Editing a nanobody against a DUF1801 domain-containing protein

The nanobody covers a surface of this Bacteroidota protein where strands and loops expose tyrosines, a methionine and a phenylalanine, bordered by positively charged side chains. Every structure and binding verdict here comes from computation rather than experiment.

Target sequence: MANYKFVSVDDYSRHIPKEHSKQFSELRNNIKSTIPEAEEIISYNMPAYKYNGILVYFAFFPNHIEFYPTPSGIAKFKEQLRDFVFAKGSIKFSFDKELPKKLIEDICKFRLDEKKRNKKTNH

Starting nanobody: QVQLQESGGGLVQPGGSLRLSCAASGSDFFIAVAGWYRQAPGKQREPVAISYLVGPPEYAEPVKGRFTISRDNAQNKVYLQMNSLKPEDTAVYYCWLVDMDDETESWGQGTQVTVSS

Co-folded model of the target and the binder:
Amino acid sequence: MANYKFVSVDDYSRHIPKEHSKQFSELRNNIKSTIPEAEEIISYNMPAYKYNGILVYFAFFPNHIEFYPTPSGIAKFKEQLRDFVFAKGSIKFSFDKELPKKLIEDICKFRLDEKKRNKKTNH
Amino acid sequence: QVQLQESGGGLVQPGGSLRLSCAASGSDFFIAVAGWYRQAPGKQREPVAISYLVGPPEYAEPVKGRFTISRDNAQNKVYLQMNSLKPEDTAVYYCWLVDMDDETESWGQGTQVTVSS
């Protein structure tokens, strides 16, 4: 994903190595089906999902996937993240393990709900 | 609300070095992009160094090879190491970041860097 500037998530997907394309599609489809209200865009050269602000991002690196639910997403689900490598705003997913589908869904739903509440108070 | 506080500015001789620090504080923020801008008297504010979440940092042409941006995400700090300083580097230096959650920009109050013999 070197110096290329992506124009869409479809464009991003065409640059995913073949050995990882299944996991890319699984992650993308899981997010899209969970939060269909969100707009799929490129932000900071990464796939991102927007509803009244960005809900989540993800990026494919040579050796892992980084999922960025932002700090509130990490804080809310800290108990469920004990078996993962995570930081203040990101979670690392290994290519050699199944994606944690339910956890990803729960995080995305939480972020959407959080942005719906903030929309009512953010004028 | 993210608040930024710069430090490390001052007076230095040509050829000298300074290290600027920027401390970010606030609740529920994550830095997507952070950087340093500068403004000399009578000039527009211009980017100096930008650290992206992914990929290598970018530097303004006049500072390439002399300045190095770095960040400490655990402590929410951004640094600018400035080496081989020249009189034309004299400016107010501003810390800048974009919060990943809502993509809002935040700016520090600025720290003066003066390079004079």

Residues are numbered sequentially along each chain, not by an antibody scheme. All edits are to the binder, and each variant is made from and compared with the running best, initially the starting nanobody.

1. Would the V33F variant hurt the binder's grip on the target? Prediction: yes, it would weaken binding. Binder V33, in CDR1, rests against target Y44. With phenylalanine there, no reliable bound arrangement emerges, perhaps because the ring needs more room than the site offers. The edit is dropped.

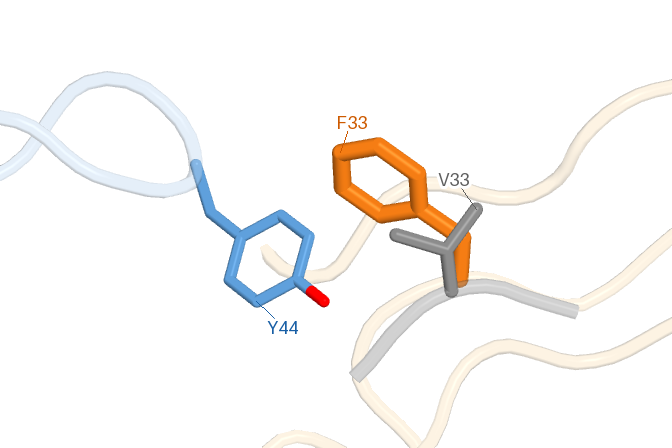
V33F beside target Y44, with the old side chain in gray, the new one in orange and the target in blue. Here and below, any dashes link polar atoms that lie close in one sampled model; the discussion ignores those that don't recur across predictions.

2. With D102T, is binding tightened or loosened? Prediction: seemingly neither. Neither aspartate nor threonine at this CDR3 position touches the target consistently, which may explain the indifference. Elsewhere, binder P56 and D101 gain contact with target A2 and T70 respectively, while binder E103 loses its hydrogen bond to target S43. D102 stays.

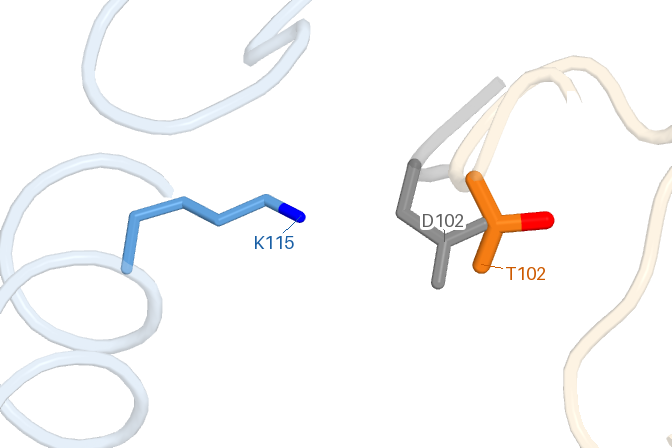
D102T, shown with target K115.

3. Is the variant with F30L, D101K and D102G an improvement or a regression over the running best? Prediction: a regression. Before the edits, binder F30 in CDR1 lies against target P71 and G89, and binder D101 in CDR3 forms salt bridges with target R111 and K115. Afterwards, the complex cannot be modelled with confidence. Lysine facing two positive residues is a plausible cause, but no edit is isolated. All are discarded.

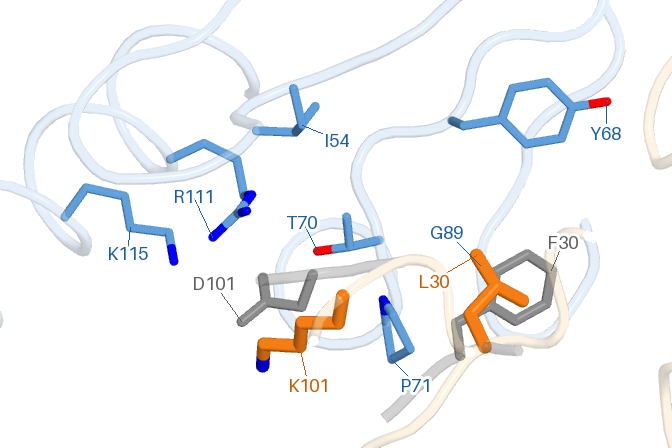
D101K and F30L, with target residues including P71, G89, R111 and K115.

4. Which direction does binding move with A32I? Prediction: upward. In CDR1, alanine reaches only target Y44, whereas isoleucine also meets target M46 and Y57. A branched hydrophobic side chain probably fills this nonpolar patch better. Binder P56 and D101 pick up contacts with target A2 and T70, though binder M100 loses its backbone hydrogen bond to target Y57. A32I joins the running best.

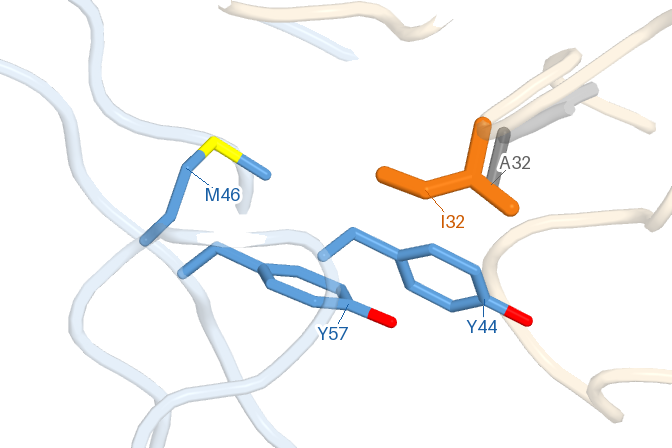
A32I among target Y44, M46 and Y57.

5. Is the G55Q variant a weaker or stronger partner for the target? Prediction: stronger, it appears. Glycine in CDR2 only grazes target A2, while glutamine settles against target N45. Its long, neutral polar side chain seems suited to that loop asparagine, adding contact where glycine has little to offer. G55Q is carried forward.

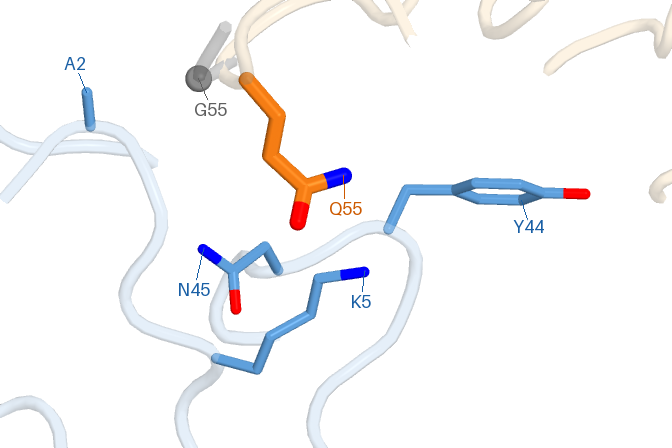
G55Q near target A2, K5, Y44 and N45.

6. Would F30L hurt the binder's grip? Prediction: yes, it would weaken binding. Binder F30 now touches target Y68 as well as P71 and G89. Leucine keeps the latter pair but loses the tyrosine, suggesting that the aromatic ring spans this site better. A new hydrogen bond from binder D101 to target T70 evidently does not compensate, and F30 stays.

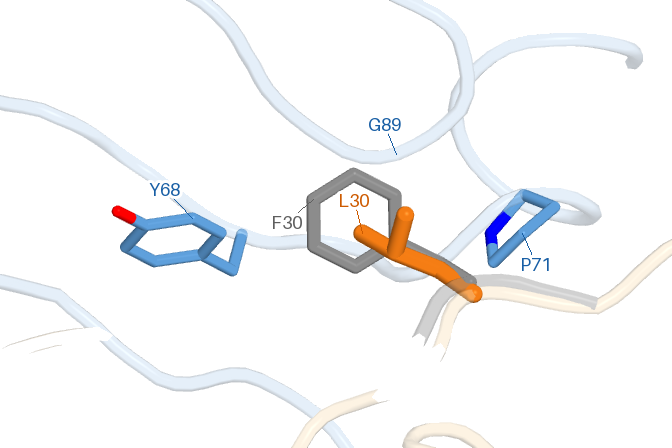
F30L beside target Y68, P71 and G89.

7. With I32V, is binding tightened or loosened? Prediction: seemingly neither. Valine keeps target Y44 but falls short of target M46 and Y57. Those extra contacts therefore look dispensable, and isoleucine's advantage over alanine may lie more in branched hydrophobic bulk beside Y44. The running best keeps I32.

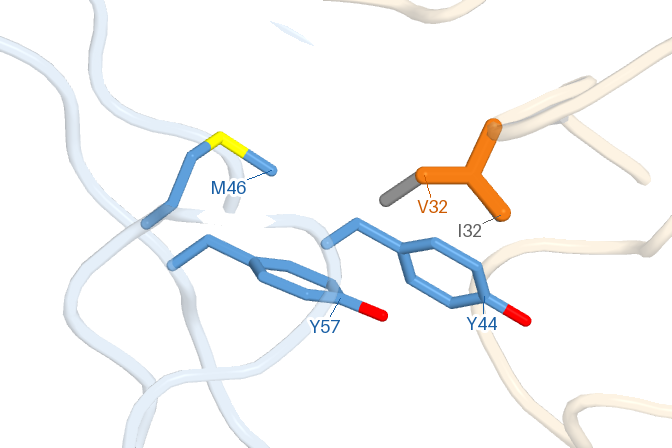
I32V with target Y44, M46 and Y57.

8. Is the variant with F30L, E58D and D101L an improvement or a regression? Prediction: a large regression. Binder L30 again misses target Y68. In CDR2, shortening E58 to aspartate breaks a salt bridge with target K5. Binder L101 touches target T70 and P71 but cannot pair with R111 and K115. Binder Q55 gains a hydrogen bond to target N45, while binder M100 leaves target T70. Lost charge pairs probably add to the cost of F30L, though their shares are unknown. Nothing is kept.

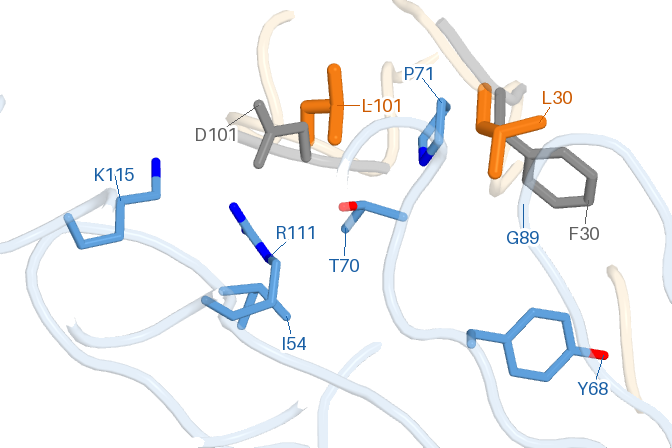
D101L and F30L, with target residues including Y68, T70, P71, R111 and K115.

9. Which direction does binding move with L53V, E58R and D101T? Prediction: downward. Valine at CDR2 position 53 preserves leucine's contact with target Y68. However, binder R58 puts a positive charge near target K5, and binder T101 gives up the salt bridges, merely brushing target T70 and P71. The hydrogen bond from binder E103 to target S43 also goes. The charge changes are the likeliest culprits, though untested separately, and the variant is set aside.

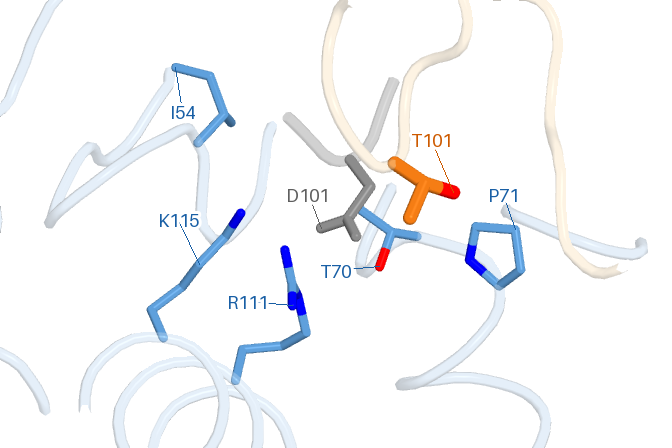
D101T near target I54, T70, P71, R111 and K115.

10. Is the I32N variant a weaker or stronger partner? Prediction: much weaker, it appears. Asparagine resembles isoleucine in size, but its polar amide makes no lasting contact with target Y44, M46 or Y57, suggesting that this patch needs hydrophobic character. CDR1 also seems to shift: binder D28, F30 and I31 gain contacts around target K88 and G89, while F30 leaves target Y68 and P71, and binder M100 loses Y68 too. I32 stays.

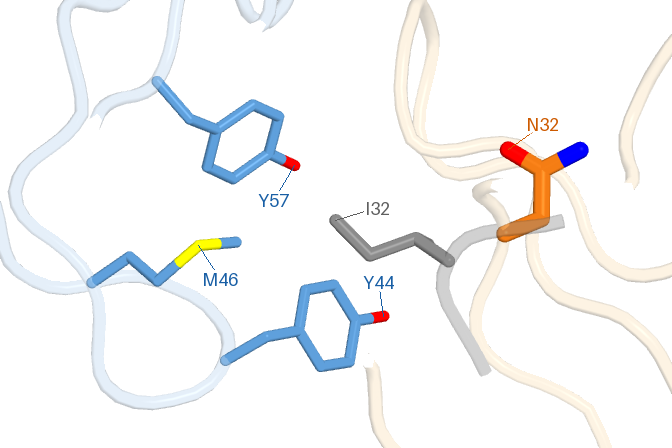
I32N with target Y44, M46 and Y57.

11. Would V54A hurt the binder's grip? Prediction: no, it would improve it. In CDR2, alanine retains valine's contacts with target M46 and F61 but releases target N45, which now hydrogen-bonds to binder Q55. The backbone of binder P56 bonds to target N3, and binder F30 reaches target K88, although the contacts of binder P56 and D101 with target A2 and T70 disappear. The smaller side chain may let the loop seat more favorably. V54A is carried forward.

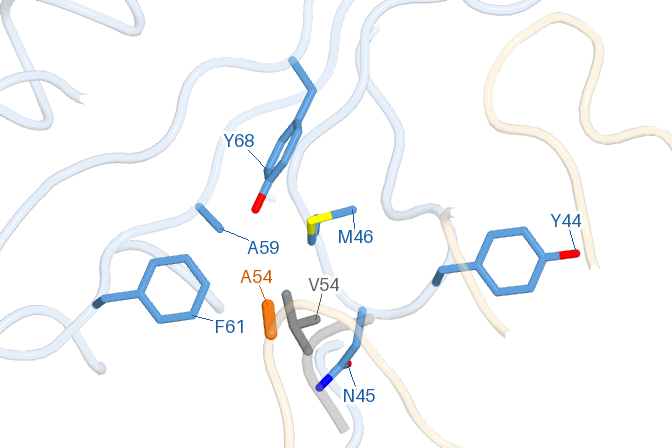
V54A with target residues including N45, M46 and F61.

12. With V33A, M100A and E103Q, is binding tightened or loosened? Prediction: tightened, by the look of it. Binder A33 still touches target Y44. In CDR3, A100 gives up methionine's contacts with target Y68 and T70 but keeps both packing and a backbone hydrogen bond with target Y57. Binder Q103, like glutamate, hydrogen-bonds to target S43 and Y57 and lies against target Y44 and I54, so these contacts need no charge. Binder Y52 gains target Y44, and the backbones of binder F29 and D101 bond to target K88 and I54 respectively. Binder F30 loses target K88, and binder D102 loses a salt bridge with target K115. Less bulk may allow a closer fit, but the credit cannot be divided. All three edits are kept.

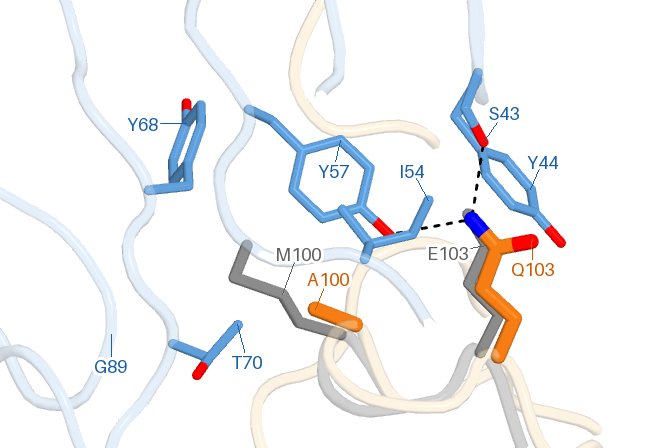
E103Q and M100A, with target residues including S43, Y44, I54, Y57 and Y68.

13. Is the D28I variant an improvement or a regression? Prediction: a large regression. Aspartate in CDR1 hardly touches target P71 and K88, whereas isoleucine packs against both. The only contact lost is binder P56 with target N3, so the contacts do not explain the size of the drop. Aspartate may help shape the loop or complement the nearby lysine. D28 stays.

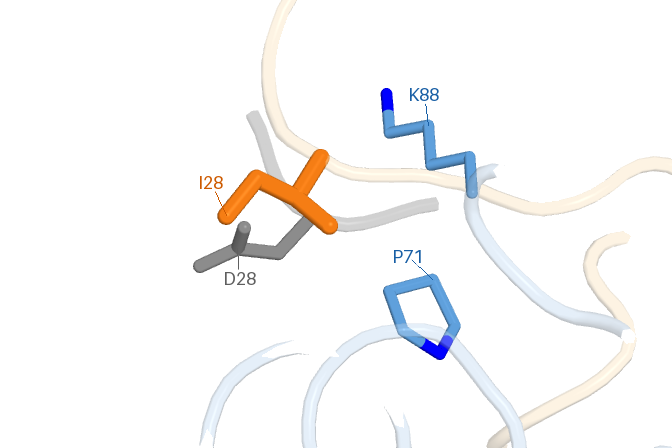
D28I beside target P71 and K88.

14. Which direction does binding move with D28W, F29T and I32F? Prediction: sharply downward. In the running best, binder D28 skims target P71 and K88, the backbone of binder F29 bonds to K88, and binder I32 sits on target Y44, M46 and Y57. The variant yields no dependable docked structure. New rings could crowd CDR1, and losing D28 may matter again, but the causes cannot be separated. None is adopted.

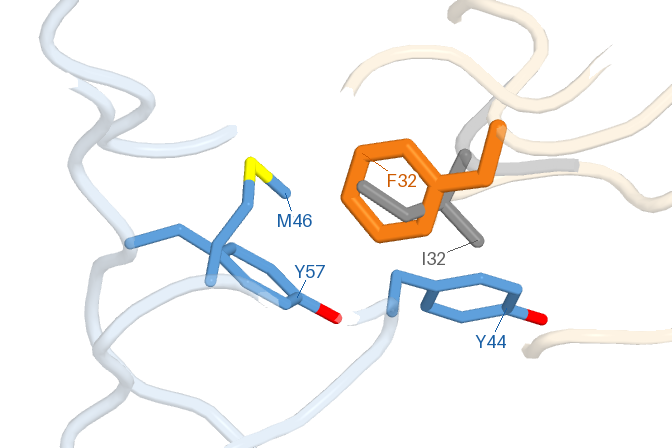
I32F with target Y44, M46 and Y57.

15. Is the P57F variant a weaker or stronger partner? Prediction: apparently neither. Proline in CDR2 just brushes target N3, and phenylalanine finds no stable contact, so this side chain probably contributes little. Binder Q55 loses its hydrogen bond to target N45 and binder D101 its contact with target T70, at no clear cost. P57 stays.

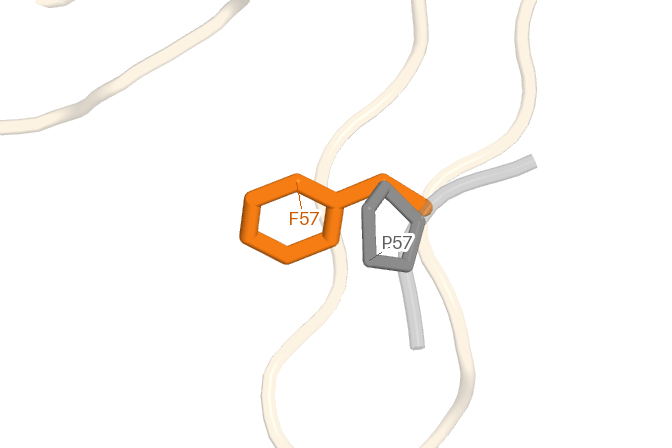
P57F, with no target residue close enough to be drawn.

16. Would A33L hurt the binder's grip? Prediction: yes, it would weaken binding greatly. Leucine touches target Y44 as alanine does, but binder Y52, P56 and E58 lose their contacts with target Y44, N3 and K5 respectively. Added bulk may displace CDR2, which fits the poor result with phenylalanine here. A33 stays.

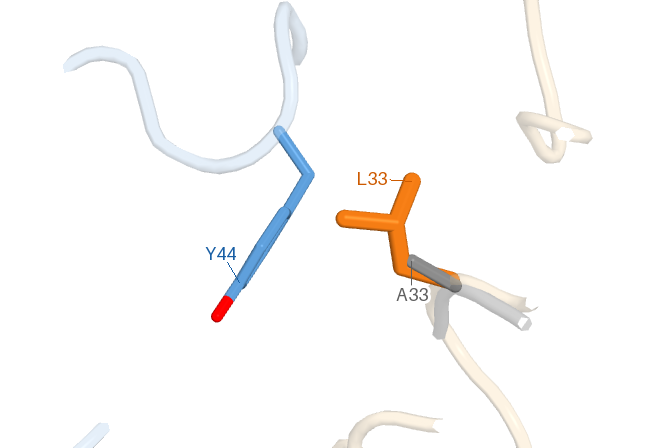
A33L beside target Y44.

The overall best is variant 12, carrying A32I, V33A, V54A, G55Q, M100A and E103Q. Its interface is modelled with confidence, and it is predicted to bind far better than the starting nanobody.

Final nanobody: QVQLQESGGGLVQPGGSLRLSCAASGSDFFIIAAGWYRQAPGKQREPVAISYLAQPPEYAEPVKGRFTISRDNAQNKVYLQMNSLKPEDTAVYYCWLVDADDQTESWGQGTQVTVSS

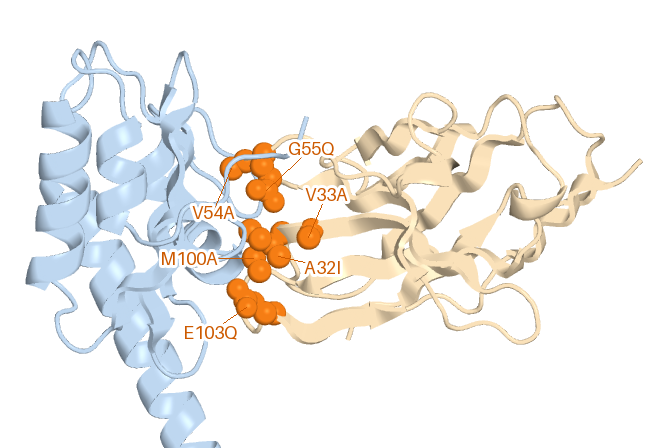
The final complex, with the target in pale blue, the binder in pale orange and side chains that differ from the start as orange spheres.

The predictions favor a close hydrophobic fit around target Y44, which binder positions 32, 33, 52, 98 and 103 all touch. They prefer isoleucine or valine at binder position 32, a small side chain at 33, alanine at 54 and phenylalanine at 30, facing target Y68, P71 and G89. Glutamine suits binder position 55, beside target N45. Alanine at 100 and glutamine at 103 accommodate target Y57, though they are tested only together with V33A.

At the edges, the predictions favor keeping the binder's acidic residues: D28 near target K88, E58 opposite target K5, and D101 opposite target R111 and K115, although the evidence for the latter two comes from combined edits. Binder positions 57 and 102 tolerate the single edits tried. The changes to avoid are bulk at 33, a polar side chain at 32, leucine at 30, a hydrophobic replacement at 28 and, probably, positive charge facing the target's lysines and arginine.